# Minibinder substitutions against a bacterial cupin type-2 domain-containing protein

Target sequence: MIRKVSLCDTPADHRRGGTINLLLSPRSVGATSGFMGVGRLEPGEYVIEHYHPYSEEFVYVVEGELHVRAESQELTLRADDSLLIPVGVRHRFENRGDVPARVVFHNGPLAPRPDLGHVDVEEPLTEGPPPQVGGPVRETGGVR

Starting binder: GEEEYEGMSPEEKEMFQMRTMSRLLQALHAAVIGGDTSPEALAEIARLFSQLNDEFRELALEALAWLKEKAAAQ

In silico complex, binder last:
Amino acid sequence: MIRKVSLCDTPADHRRGGTINLLLSPRSVGATSGFMGVGRLEPGEYVIEHYHPYSEEFVYVVEGELHVRAESQELTLRADDSLLIPVGVRHRFENRGDVPARVVFHNGPLAPRPDLGHVDVEEPLTEGPPPQVGGPVRETGGVR
Amino acid sequence: GEEEYEGMSPEEKEMFQMRTMSRLLQALHAAVIGGDTSPEALAEIARLFSQLNDEFRELALEALAWLKEKAAAQ
Repeated sequence: MIRKVSLCDTPADHRRGGTINLLLSPRSVGATSGFMGVGRLEPGEYVIEHYHPYSEEFVYVVEGELHVRAESQELTLRADDSLLIPVGVRHRFENRGDVPARVVFHNGPLAPRPDLGHVDVEEPLTEGPPPQVGGPVRETGGVR
Repeated sequence: GEEEYEGMSPEEKEMFQMRTMSRLLQALHAAVIGGDTSPEALAEIARLFSQLNDEFRELALEALAWLKEKAAAQ
């Protein structure tokens, strides 16, 4: 069955900077090949440096501009620009503009477990487990 | 294992394992979900799996089991 997911019905994640909403994933819609989400960065906000050990990342800028540092390469994406970040490439996103940046990202293939899909290189802005992005969802017991 | 692999640093070995796993995950998805079970596809799966150490092989088997469950639920 085909299911719609609306941004307003998803939790926002602020731990690595900006506002990140995971929309389509194994958990939300039973995706098997990847996950997709959106990010919003206010002027001056950034997503800390990280990489995806198993997944490529496709990025499309809907609004504003996004400065990207990928390893030693730096570039600026503007509205309607896109970028492929190869597997394992360390990258950092920043809004160096003066209006909000909105981006769509898609990553695939899924990591072998959700907690293995994302590795931070900088210290996270808040403590917590690694992002649960991509990878098979394990049906574990609930909290007590 | 392979002489080139054994000469890698611990970091290089881990990167090799992760890259190999990424390619294997794609091949497993194509086979299990996409139906690509040609002799060439199965040979590639076997080759990639053989390059993993025991830890990553266990992860690959977990991923395979999960993909099989998803395929059966289609």

All structures and binding effects here are computed estimates that only experiments could confirm.

## The helix faces at target Y54 and P112

Step 1. S22L/L59D, placed in the starting binder, shifted predicted binding unfavorably and gave no reliable pose. Binder S22 had hydrogen-bonded to the backbone of target Y54, while binder L59 lay against target P112, R113 and L116. Leucine has no hydroxyl for that bond, and aspartate put charge on a largely nonpolar patch, so either could have been responsible. The starting binder remained the baseline, the best design so far, on which each step was built.

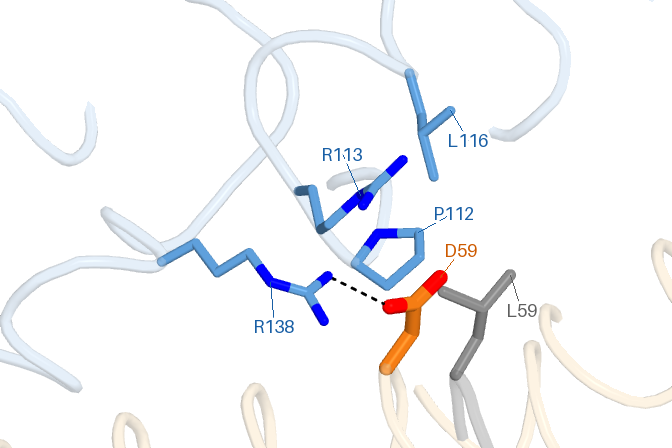
L59D near target P112, R113, L116 and R138, with the old side chain gray, the new one orange and target residues blue. Throughout, dashed lines are the polar contacts of just the one model drawn; the discussion ignores those that don't recur across predictions.

Step 2. Predicted affinity for the R19M/L25F variant fell sharply, and its placement became uncertain. On helix 2, binder R19 had only grazed target V87, whereas L25 sat against target Y54 and P109. A rigid phenyl ring may have been too large for that space, though the lost arginine could also have mattered.

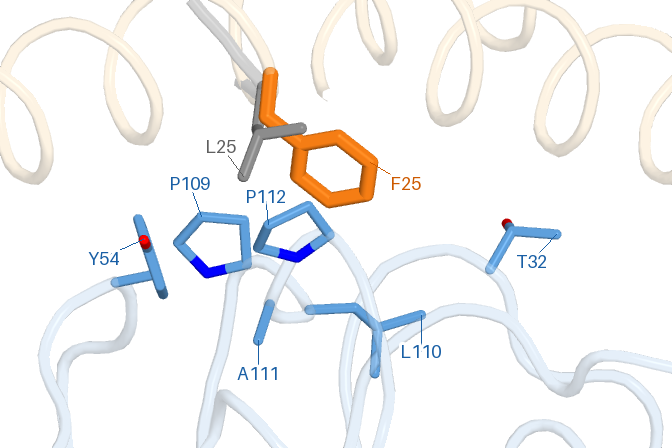
L25F overlaid on the baseline pose, near target Y54, P109 and P112.

Step 3. With L25V/L59I engineered into the binder, the target was expected to find it a looser partner. V25 touched target P112 instead of Y54 and P109, and I59 lost target L116. Binder S22 lost its hydrogen bond and F56 its contact with target Y54. New contacts, including a salt bridge from binder K70 to target E139, did not compensate. Side chains branched close to the backbone apparently fitted less well than the leucines.

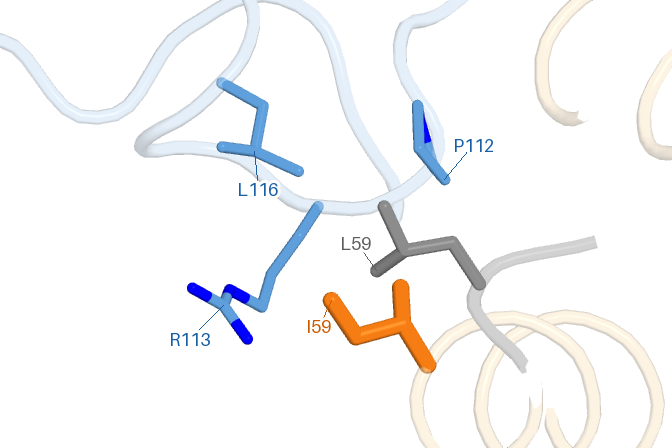
L59I beside target P112, R113 and L116.

Step 4. M21F/S22F/L59W, placed in the baseline, shifted computed binding very unfavorably, leaving no dependable pose. Binder M21 and S22 had both touched target Y54, and L59 had covered target P112 and L116. Three aromatic rings probably overfilled these sites, and the serine's hydrogen bond was no longer possible.

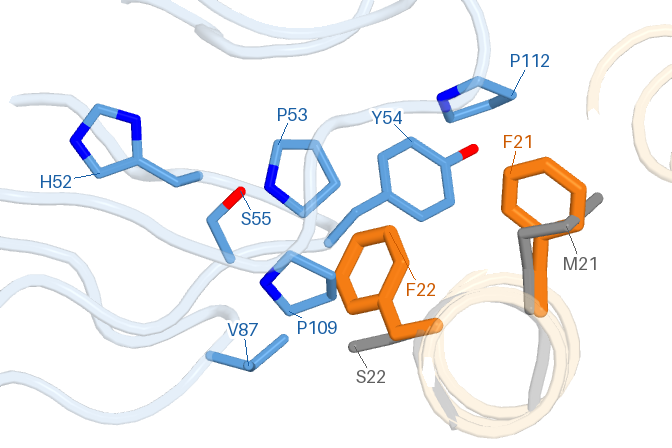
S22F and M21F overlaid on the baseline pose, around target P53, Y54 and V87.

## Target T32, P109 and Y54

Step 5. Predicted affinity for H29L/K70L dropped steeply, with no clear binding arrangement. Binder H29 had hydrogen-bonded to target T32 and touched S33, and binder K70 had also rested on T32. Two leucines offered these small polar residues no side-chain hydrogen bonds, a plausible cause.

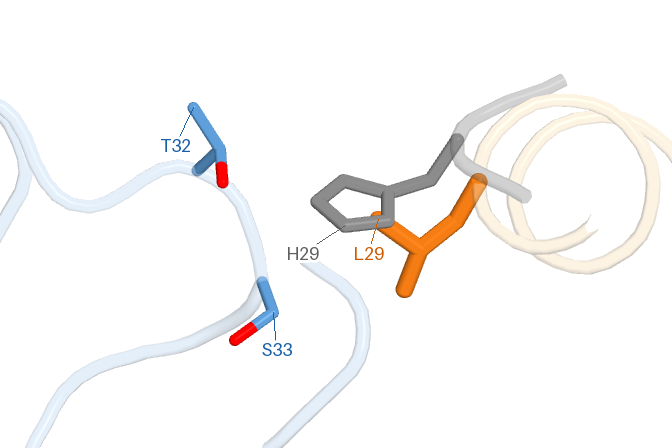
H29L next to target T32 and S33.

Step 6. Given Q26P/H29Y, the binder was modelled as a much looser partner and could not be placed reliably. Binder Q26 had lain against target P109. Proline there may have distorted helix 2, while the longer tyrosine may have been unable to reproduce the histidine's bond to target T32.

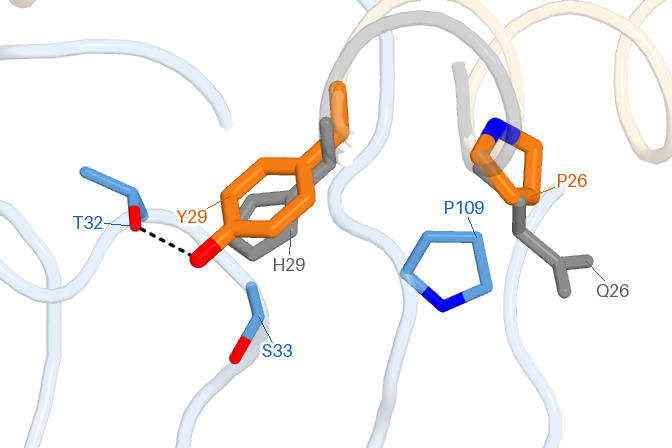
H29Y and Q26P near target T32, S33 and P109.

Step 7. Adding M21L/S22K/L67S to the baseline moved predicted binding strongly in the unfavorable direction, and the pose was unresolved. Binder L67 had scarcely reached target T32, but M21 and S22 both met target Y54. A long, charged lysine seemed a poor match for the serine's close approach to the backbone, although the other substitutions may have contributed.

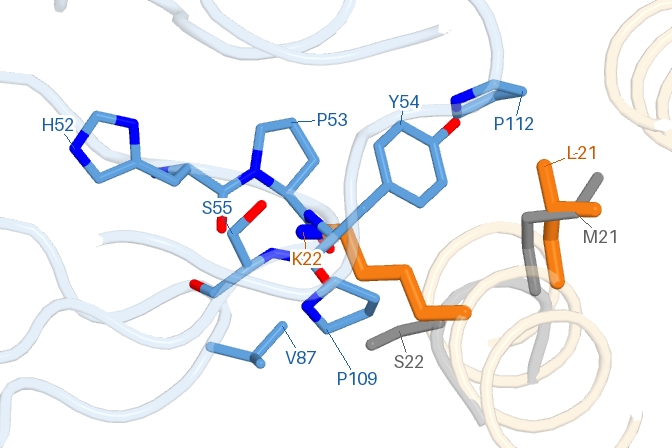
S22K and M21L overlaid on the baseline pose, around target Y54, V87 and P109.

Step 8. Predicted affinity for E4A/K13R/K70Q went up, and this variant became the baseline. Binder positions 4 and 13 had no stable target contact before or after. Q70 rested on target T32 as the lysine had, now without a charge, and binder M18 lost contact with target Y54. These contacts did not explain the gain.

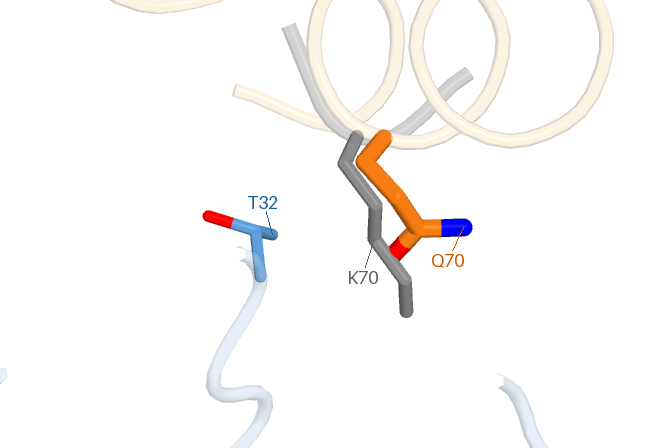
K70Q beside target T32.

## The edges at target P53 and R113

Step 9. With M18L/L59E/E62L built in, the target was expected to find the binder a far looser partner, and no convincing pose emerged. In the baseline, binder M18 touched target P53, L59 touched target P112 and L116, and E62 formed a salt bridge with target R113. That bridge was removed, and a carboxylate again landed on a nonpolar patch, possibly at a cost in shedding water.

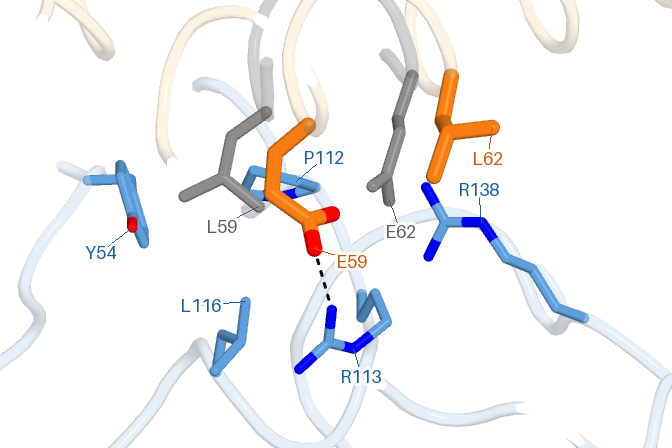
L59E and E62L near target P112, R113, L116 and R138.

Step 10. M18Y/F56V/A63I left computed binding about where it was, so the baseline was kept. Binder Y18 extended from target P53 to Y51 and Y54, and I63 added target P136 to its P112 contact. However, the smaller V56 no longer reached target Y54, and binder R19 lost a hydrogen bond to the target V87 backbone. Gains and losses may have cancelled.

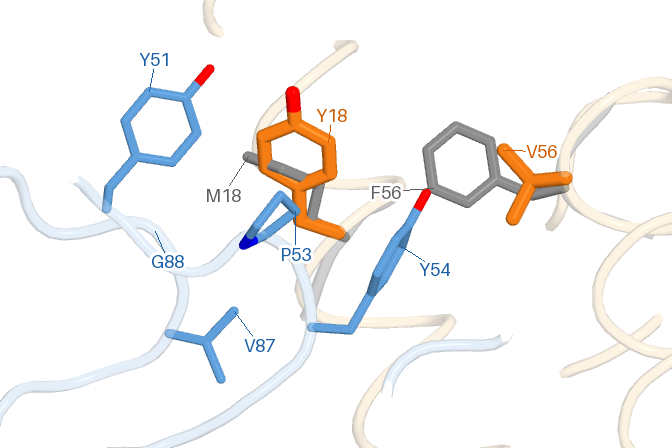
M18Y and F56V around target Y51, P53 and Y54.

Step 11. Predicted affinity for M18Y/E62L rose, making it the new baseline. Binder Y18 covered target Y54 as well as P53, plausibly because a flat ring suits proline and aromatic surfaces. L62 replaced the salt bridge to target R113 with packing against that residue. The bridge was therefore dispensable here, suggesting that E62L alone had not caused the drop in step 9.

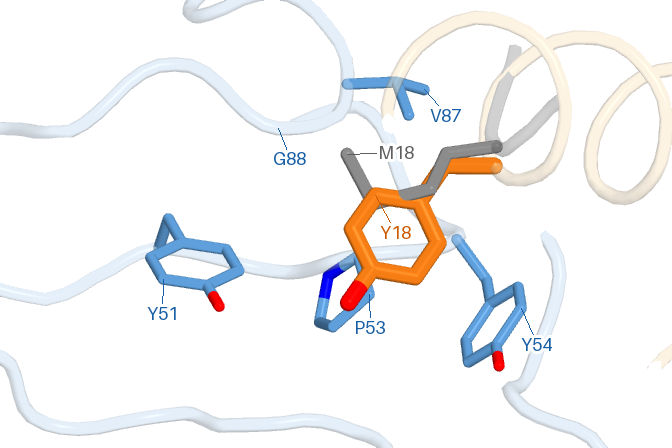
M18Y beside target Y51, P53 and Y54.

Step 12. Engineering in L59V/L62D made the binder a much looser partner in the predictions, with no trustworthy pose. On helix 4, L59 had touched target P112 and L116, and L62 target R113. Both replacements were shorter and probably left this surface poorly covered. Aspartate's charge, though complementary to arginine, was evidently not enough.

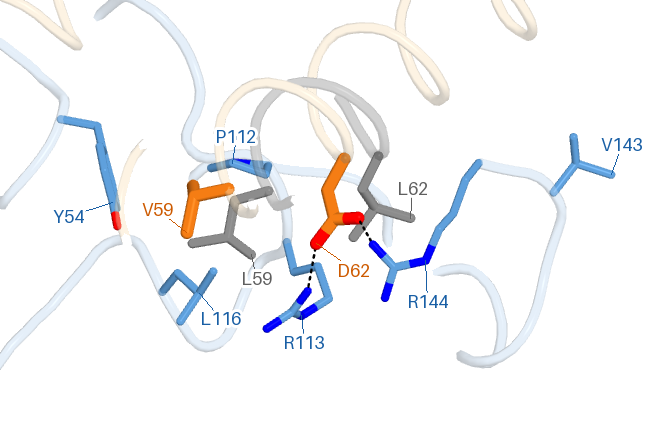
L59V and L62D near target P112, R113 and L116.

Step 13. M15L/F56Q, placed in the baseline, shifted predicted binding favorably and was carried forward. Binder L15 lay against target G88 just as methionine had. Q56 kept the phenylalanine's contact with target Y54 and added a hydrogen bond to it. That bond was the more visible explanation, since an amide can pair with a polar group on tyrosine, but neither substitution was tested alone.

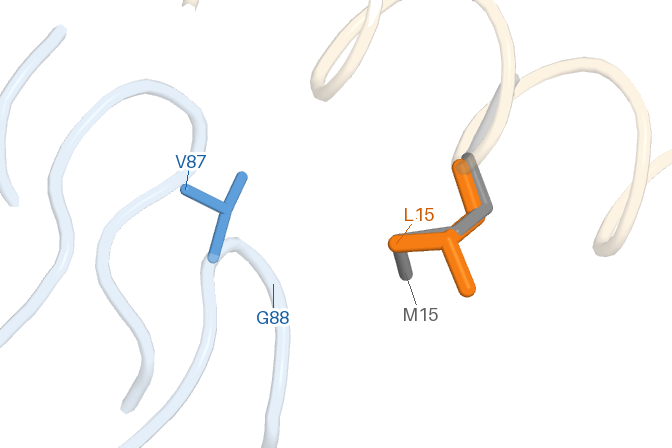
M15L beside target V87 and G88.

Step 14. Predicted affinity for Y18M/L62I stayed about the same, and the baseline stood. Binder M18 kept target P53 and traded Y54 for Y51 and G88. I62 only brushed target P112 and R113, where leucine had packed against R113 and R138. Both edge positions seemed to allow some variation.

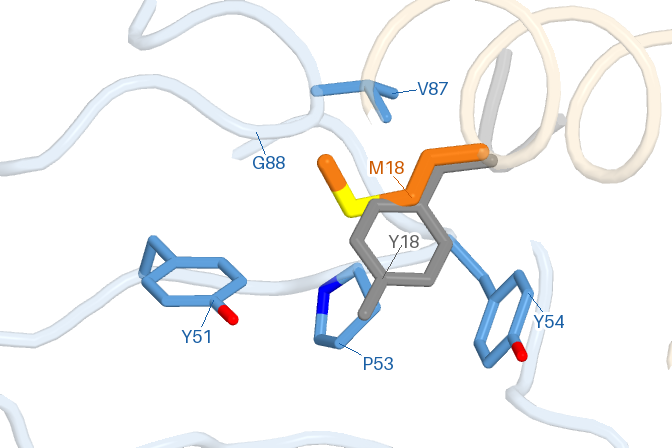
Y18M among target Y51, P53, Y54 and G88.

## Target Y54 and the L110 surface

Step 15. With S22P/Q74S engineered in, the target was expected to find a far looser partner. Binder P22 still touched target Y54 and V87 and added P109, but the hydrogen bond to the Y54 backbone vanished. So did the bonds from binder R19 to target V87 and from binder Q56 to target Y54. Position 74 made no lasting contact either way, making the helix-disrupting proline the likelier cause.

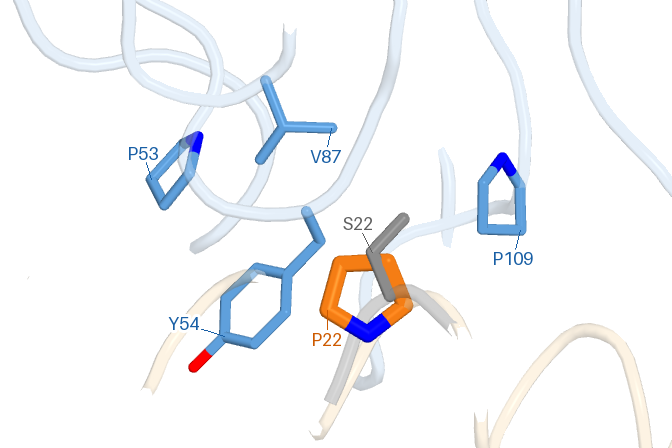
S22P near target P53, Y54, V87 and P109.

Step 16. M21Q/L25F, introduced into the baseline, shifted modelled binding very unfavorably and left the pose in doubt. Binder M21 had lain on target Y54, and L25 between target Y54, P109 and P112. As in step 2, phenylalanine may have crowded that space, while glutamine made the neighboring contact more polar.

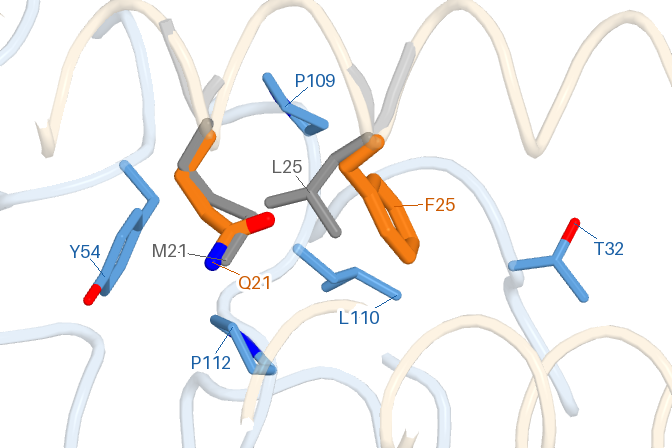
L25F and M21Q overlaid on the baseline pose, near target Y54, P109 and P112.

Step 17. Predicted affinity for R19I/M21I/L59I went far down, without a settled pose. Isoleucine could not replace the side-chain hydrogen bonding of binder R19, which had bonded to the target V87 backbone. Its branching may also have fitted poorly where binder M21 met target Y54 and L59 met target P112 and L116.

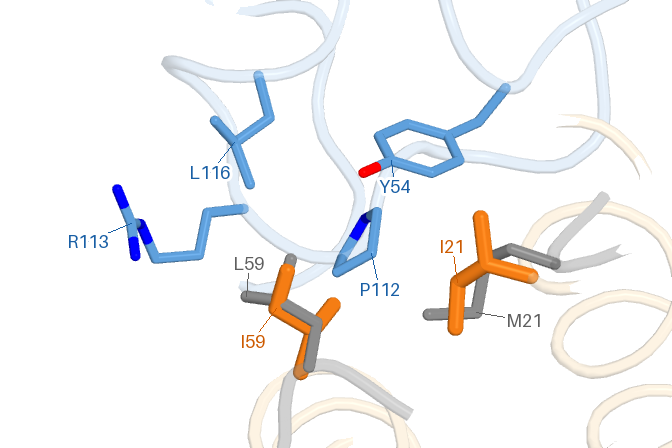
L59I and M21I overlaid on the baseline pose, near target Y54, P112 and L116.

Step 18. Carrying Y18F/S22Q, the binder was computed to be a much looser partner and had no well-defined placement. Phenylalanine retained the ring that had covered target P53 and Y54, so suspicion fell mainly on binder position 22. Glutamine can form hydrogen bonds, but was probably too long to make serine's bond to the target Y54 backbone.

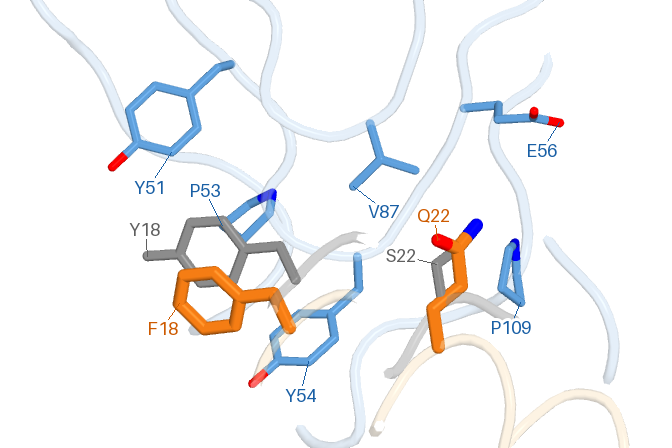
S22Q and Y18F around target P53, Y54 and V87.

Step 19. L62I/W66F, placed in the baseline, shifted predicted binding unfavorably and was not kept. Binder I62 again only skimmed target P112 and R113. F66 retained target P26, L110 and P136 but lost T32 and G135, and binder L25 lost target P112. Because L62I had been tolerated in step 14, the smaller ring at 66 was the likelier cause.

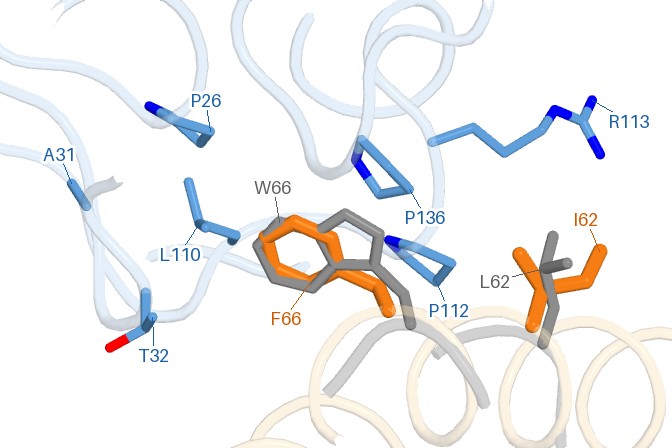
W66F and L62I near target P26, T32, L110, R113 and P136.

## The whole interface

The best design came from step 13 and combined E4A/K13R/M15L/M18Y/F56Q/E62L/K70Q. Its predicted binding was far better than the starting binder's, with a confidently modelled interface.

Final binder: GEEAYEGMSPEERELFQYRTMSRLLQALHAAVIGGDTSPEALAEIARLFSQLNDEQRELALLALAWLKEQAAAQ

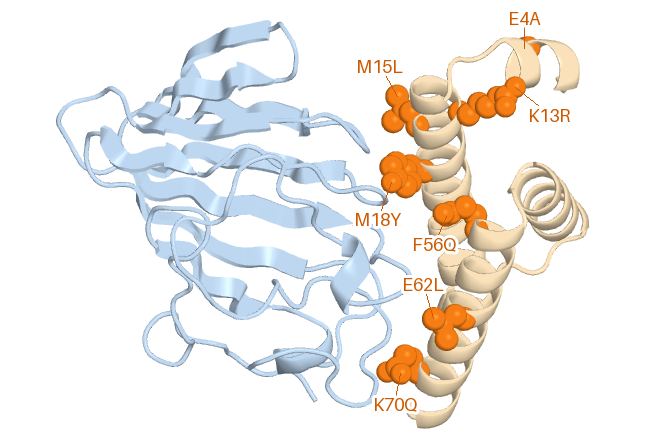
The final complex, with the target pale blue, the binder pale orange and side chains that differ from the start as orange spheres.

The predictions favored surrounding target Y54 with a small hydrogen-bonding serine at binder position 22, methionine at 21, leucine at 25, tyrosine at 18 and glutamine at 56. Binder L59 and L62 covered the target P112, R113 and L116 surface, and the broad ring of W66 spanned target P26, T32, L110 and P136. Two further polar anchors were retained: binder R19 to the target V87 backbone and binder H29 to target T32.

Every substitution came with others, so individual preferences remained inferences. Binder positions 18 and 62 offered some latitude, whereas every variant altering 19, 21, 22, 25, 29 or 59 lost predicted affinity. The predictions argued against larger residues at 22 or 25, acidic or beta-branched residues at 59, a smaller ring at 66, and proline within helix 2.